A glycine in a loop of bacterial acylphosphatase marked the centre of this binding site. With no side chain, it left the target's backbone open to approach, just ahead of a helix bearing several arginines.

Target sequence: MVKKRMKIRIYGRVQGVSYRFEARTMARYLGVKGLVKNMADGSVYAEAEAGEKALGGFVSWCRKGPDFARVERVETEEMPVQGDDVFDIKL

The starting design was an 86-residue minibinder: MLKKVILPVEVNGKKYVLAVLMMKDGESYTIGMDIPYNVPDLEEILEKILKELEEVQEESEKLGGDKEAVLKLYDDFVEKVKKIIQ

Folding the sequences together gives this model.
Amino acid sequence: MVKKRMKIRIYGRVQGVSYRFEARTMARYLGVKGLVKNMADGSVYAEAEAGEKALGGFVSWCRKGPDFARVERVETEEMPVQGDDVFDIKL
Amino acid sequence: MLKKVILPVEVNGKKYVLAVLMMKDGESYTIGMDIPYNVPDLEEILEKILKELEEVQEESEKLGGDKEAVLKLYDDFVEKVKKIIQ
């Protein structure tokens, strides 16, 4: 399986709304590896590593977020594969 | 995600939200929170909340797969958080 890794930055009302926890649930469901964390500017940062289909599904979910989130903008950029074996919430 | 409560908090004229969560982890249930990153205005409030959360998480681990017991613990913790942020 050819894996890709994306870094993803999510802007809006996205902290304090369970975004990171629901992102982890979605990542585990899709088989996406990587991380998610809150950033000092109020955004959420994620790295997602998977095959193209799972990665596309995860990024699509990121544009919506959980019900109470207001996602205003999502930025993505490809990065080198890291070989993660889990998806974790980081500080 | 089994339960989620979004709690508004206002400090120094600024508005924030916190989430209190109950999740299923395998056959166990866990309680957690989603907290905004590095907000100095919330420091005193969060110090109190996180101390309570640590105790609640330890108790939740002892309760394991007892959903009703963890749910009661969750509800009680949510009320404690509400008092702290008022």

All structures and outcomes described here are predictions, and none was checked by experiment. Each variant was made from the best design so far and compared with it.

## Variant 1: P36I

Binder loop residue P36, which grazed target Q15, G16 and N38, became isoleucine. The variant ranked far worse and could not be placed reliably on the target. Proline restricts the backbone, so it may have mattered more for the loop's shape than for its light contacts.

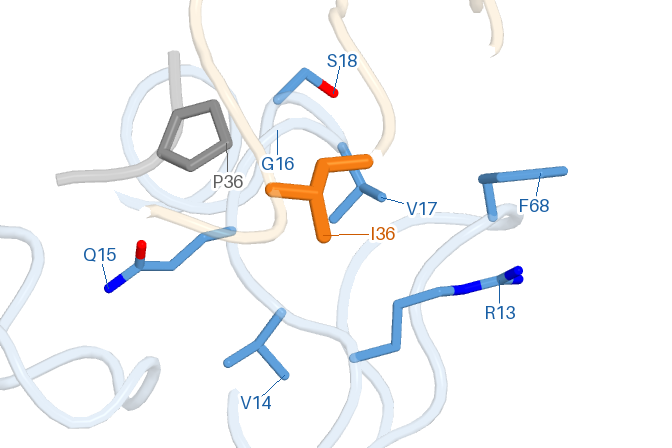
P36I laid onto the earlier pose, with the old side chain in gray, the new in orange and target residues, including Q15 and G16, in blue. Each close-up shows one of several predicted models, with close polar atoms joined by dashes; the description keeps to bonds found in a majority of the models.

## Variant 2: L18H and D34L

Histidine replaced L18, which brushed target G16 from the binder's second strand, and leucine replaced D34 on the third. D34 had hydrogen-bonded to the backbone of target G16, V17 and S18, formed a salt bridge with R20 and packed against G16, S18 and F21.

This pair ranked far worse, with no dependable pose. A carboxylate suits backbone amides beside an arginine, and leucine offers neither charge nor side-chain hydrogen bonds. That loss was a likely cause, although L18H may have contributed.

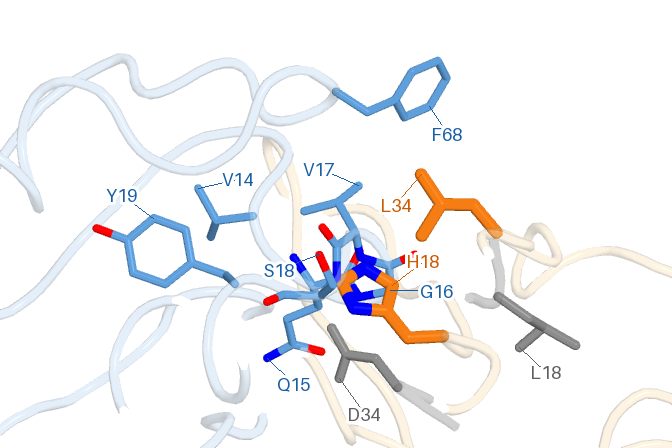
D34L and L18H laid onto the earlier pose, near target G16, V17, S18 and Y19.

## Variant 3: D34N and P36N

Asparagine replaced both binder D34, which held the target loop and R20, and P36, which lightly touched that loop. The result was a far worse ranking. The binder sat differently, and neither asparagine kept a lasting contact. The lost charge, a looser loop or both could have been responsible.

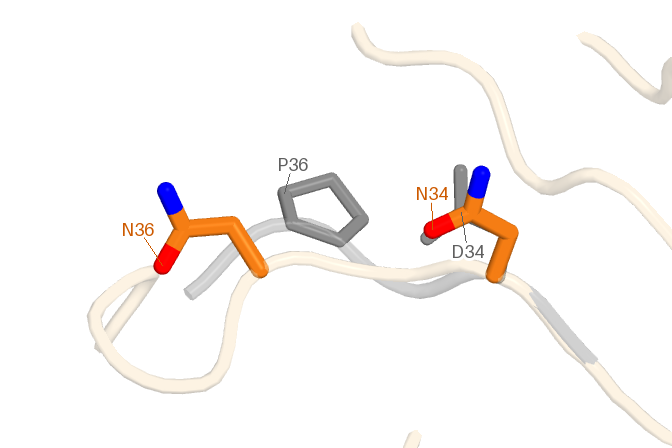
D34N and P36N, with the earlier binder laid onto the variant's pose and no target residue near enough to draw.

## Variant 4: T30E

On the binder's third strand, T30 had no persistent target contact and was changed to glutamate. The design ranked far worse, and its placement became uncertain. The contacts did not explain why.

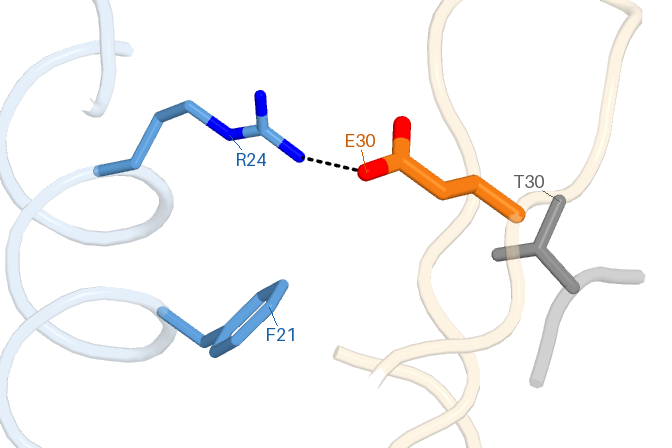
T30E beside target F21 and R24.

## Variant 5: P36S

Serine took the place of binder P36, at the fringe of target Q15, G16 and N38. It ranked far worse and gave no reliable pose. A small polar residue had now fared like a bulky hydrophobic one, suggesting that the loop depended on proline's geometry.

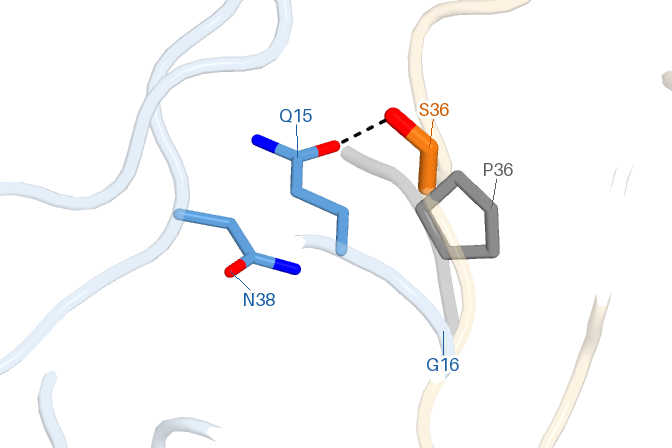
P36S with target Q15, G16 and N38.

## Variant 6: V17T

Binder V17, a second-strand residue resting against target G16, became threonine. This variant ranked better and was carried forward.

The new T17 hydrogen-bonded to the backbone of target G16. Nearby, binder A19 lost its backbone hydrogen bond to G16 and gained packing against target S18, while binder L21 lost its S18 contact. Threonine keeps valine's branched shape and adds a hydroxyl, which probably suited the exposed backbone.

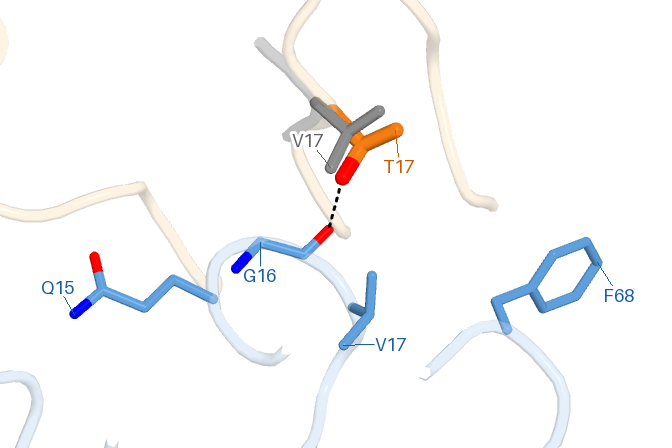
Binder mutation V17T with target Q15, G16, V17 and F68.

## Variant 7: Y37W

Tryptophan replaced binder loop residue Y37, which lay against target N38, M39 and A40 and hydrogen-bonded through its backbone to Q15. The ranking was worse. W37 made the same contacts, so they offered no explanation, though the larger ring may have fitted less comfortably.

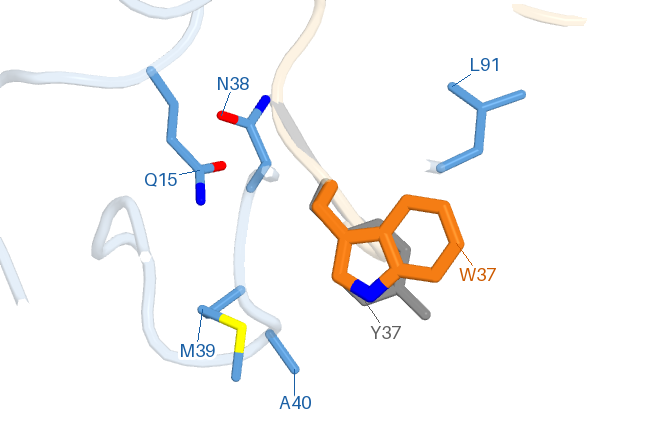
Y37W among target Q15, N38, M39, A40 and L91.

## Variant 8: I35Y

In the same binder loop, I35 made a backbone hydrogen bond to target N38 and was mutated to tyrosine. The design ranked better, and I35Y joined V17T in the best design so far. Y35 kept that bond and added no steady contact. The cause was unclear, but an effect on loop conformation was possible.

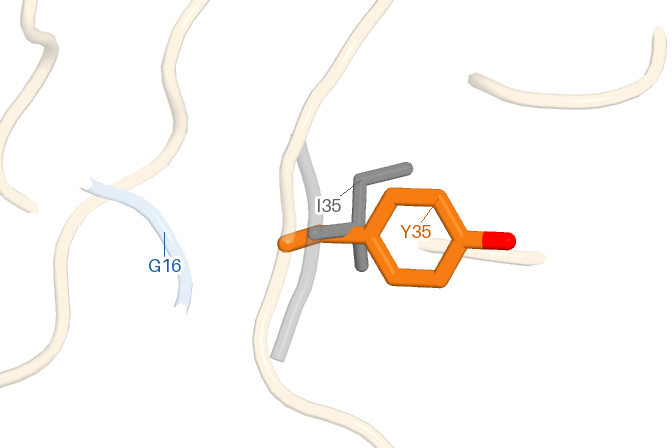
I35Y near target G16.

## Variant 9: M33D

Binder M33, on the third strand, only skimmed target R20 and F21 before being changed to aspartate. The variant ranked far worse, leaving no trustworthy pose. A nearby arginine was evidently not enough to make an acid favorable. Aspartate is a poor strand former, and its charge may have disturbed a hydrophobic setting.

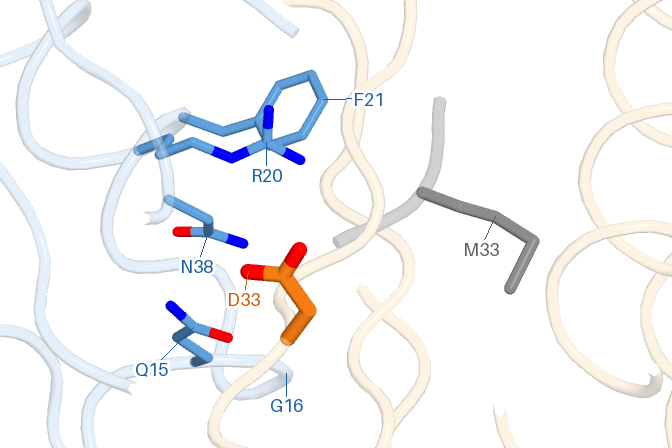
M33D laid onto the earlier pose, near target R20, F21 and N38.

## Variant 10: D25E and T30E

Glutamate replaced both D25, which scarcely reached target R28 from the binder's second strand, and T30, which had no steady partner. Together they ranked better, and both were kept.

Binder E25 formed a salt bridge with target R28, and E30 formed one with R24. The longer side chains plausibly brought negative charge within reach of the helix. Yet T30E alone had ranked far worse in the starting design, so its effect apparently depended on D25E, on the mutations retained earlier, or on both. Neither glutamate could be credited separately.

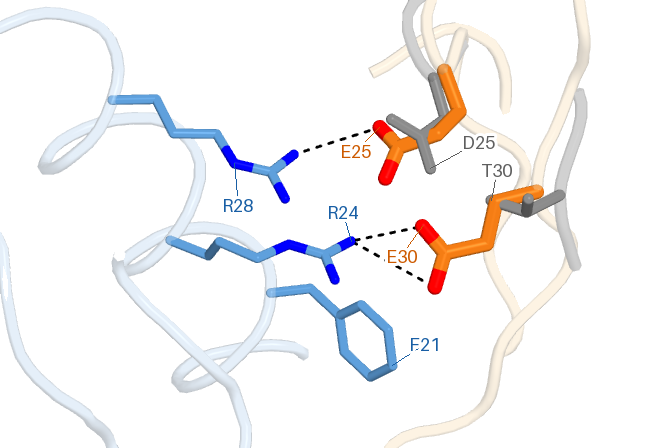
D25E and T30E with target F21, R24 and R28.

## Variant 11: K4N and D34Y

Binder K4, salt-bridged from the first strand to target E22, became asparagine, while D34 became tyrosine. By now D34 had added hydrogen bonds to target N38 and the Y19 backbone to its original contacts.

The combination ranked far worse, and no pose could be assigned with confidence. Tyrosine was probably too bulky for the aspartate's niche and lacked its charge, but losing the lysine's salt bridge may also have counted.

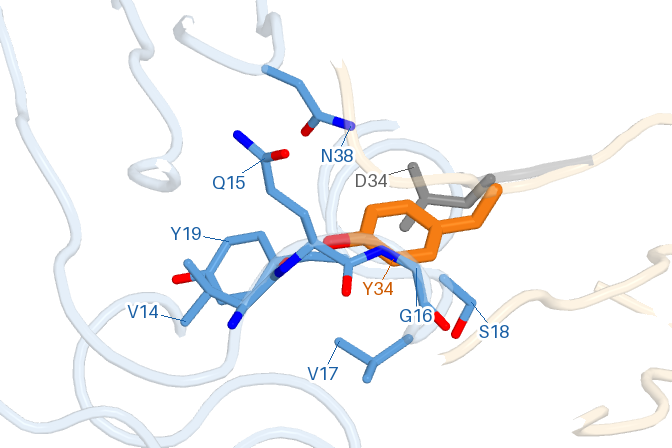
D34Y laid onto the earlier pose, with target V14 through Y19 and N38.

## Variant 12: Y35I

Binder Y35, whose backbone bonded to target N38, was returned to isoleucine. The reversal ranked worse, although the hydrogen bond survived. Tyrosine was thus preferred both with and without the new glutamates, for reasons the contacts did not reveal.

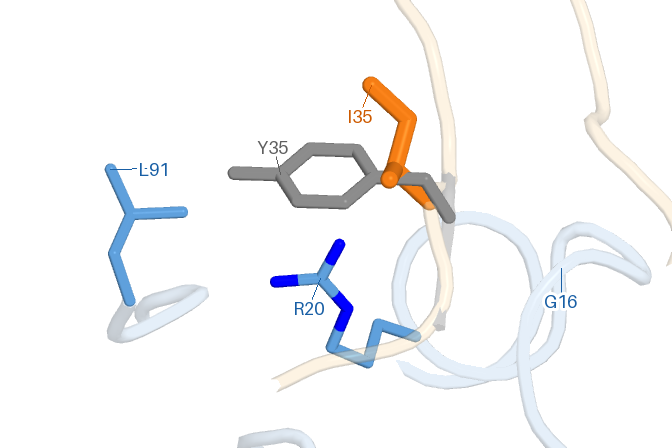
Y35I with target G16, R20 and L91.

## Variant 13: L18P and L21S

On the binder's second strand, proline replaced L18, in slight contact with target G16, and serine replaced L21, which at this stage packed against target S18 and F21. This design ranked far worse and had no well-defined placement. Proline could have disrupted the strand and serine could have removed hydrophobic cover from F21, but the effects were not separated.

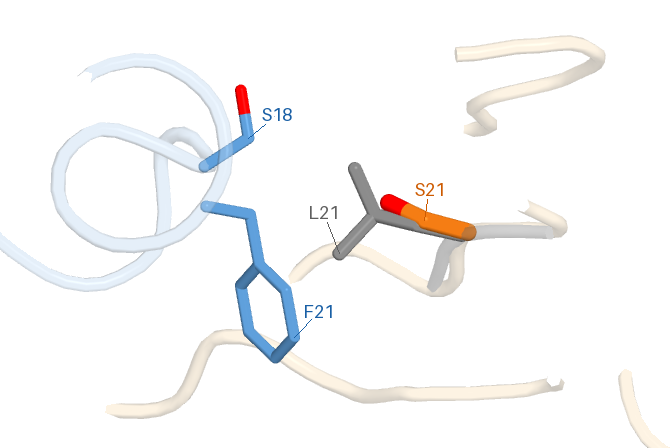
L21S laid onto the earlier pose, beside target S18 and F21.

## Variant 14: L18Q

Binder L18, with its glancing contact to target G16, was changed to glutamine. The single mutation ranked far worse and yielded no convincing pose. Every variant that replaced this leucine had fared poorly, suggesting that it supported the binder's own fold.

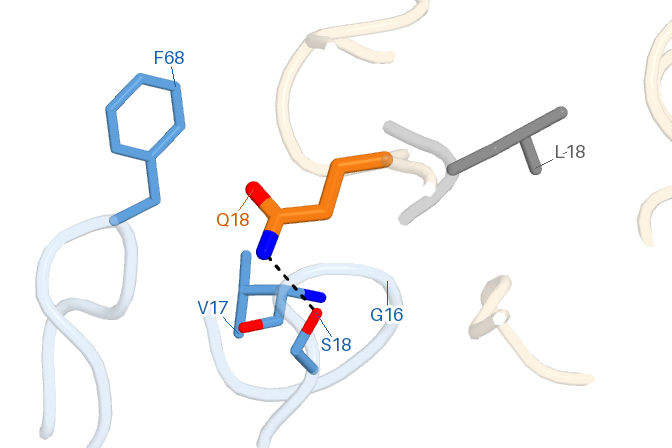
L18Q near target G16, V17, S18 and F68.

## Variant 15: D34Q

Glutamine replaced binder D34, the partner of the target backbone from G16 to Y19 and of R20 and N38. A far worse ranking followed. The binder adopted another pose, in which Q34 had no stable target contact. This mutation isolated position 34, and implied that polarity alone could not stand in for aspartate's short reach and negative charge.

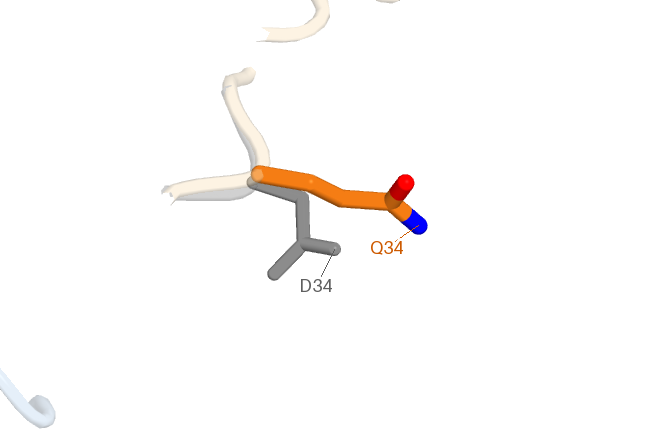
D34Q, with the earlier binder laid onto the variant's pose and no target residue within drawing range.

## Variant 16: M33L

Leucine was substituted for binder M33, at the edge of target R20 and F21. The variant ranked about the same and was not carried forward. L33 touched the same residues just as lightly. Taken with M33D, this suggested that the position needed a hydrophobic residue compatible with a strand, though not methionine specifically.

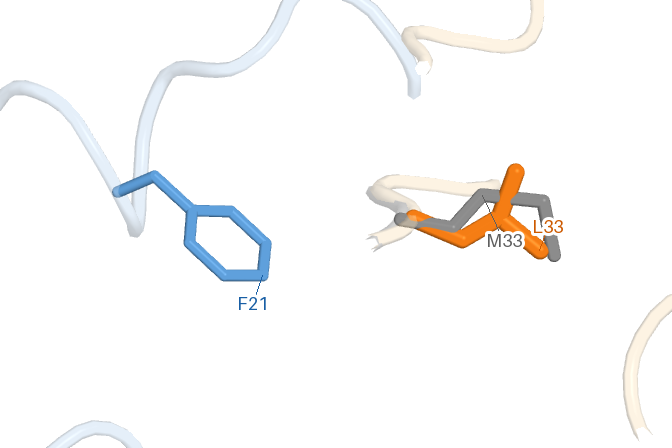
M33L beside target F21.

## The resulting design and its interface

The best design overall carried V17T, D25E, T30E and I35Y. It ranked far better than the start, and its interface was predicted with confidence.

Final sequence: MLKKVILPVEVNGKKYTLAVLMMKEGESYEIGMDYPYNVPDLEEILEKILKELEEVQEESEKLGGDKEAVLKLYDDFVEKVKKIIQ

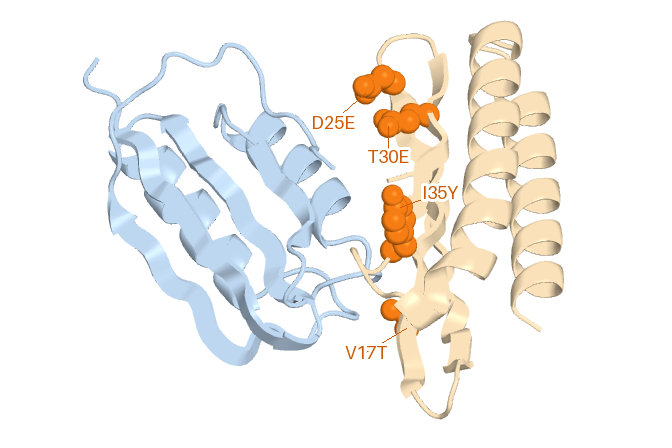
The whole final complex, with the target in pale blue, the binder in pale orange and side chains that differ from the start as orange spheres.

Above all, the predictions favored aspartate at binder position 34, where a short, charged side chain met the target backbone from G16 to Y19 along with R20 and N38. They also favored threonine at binder position 17, offering a hydroxyl to target G16, and glutamates together at 25 and 30, facing target R28 and R24. In the binder's loop, tyrosine was preferred at 35 and 37, with proline between them.

Hydrophobic packing surrounded these polar contacts: binder I6 met target V17 and F68, binder A19 met V17 and S18, and binder L21 and M23 covered F21. Binder K4 paired with target E22. None of these binder residues was mutated alone, so their individual importance remained uncertain.

The predictions argued against replacing binder D34 or P36, enlarging Y37 to tryptophan, or adding T30E by itself to the starting design. They also favored keeping binder positions 18 and 33 hydrophobic, however little those residues touched the target.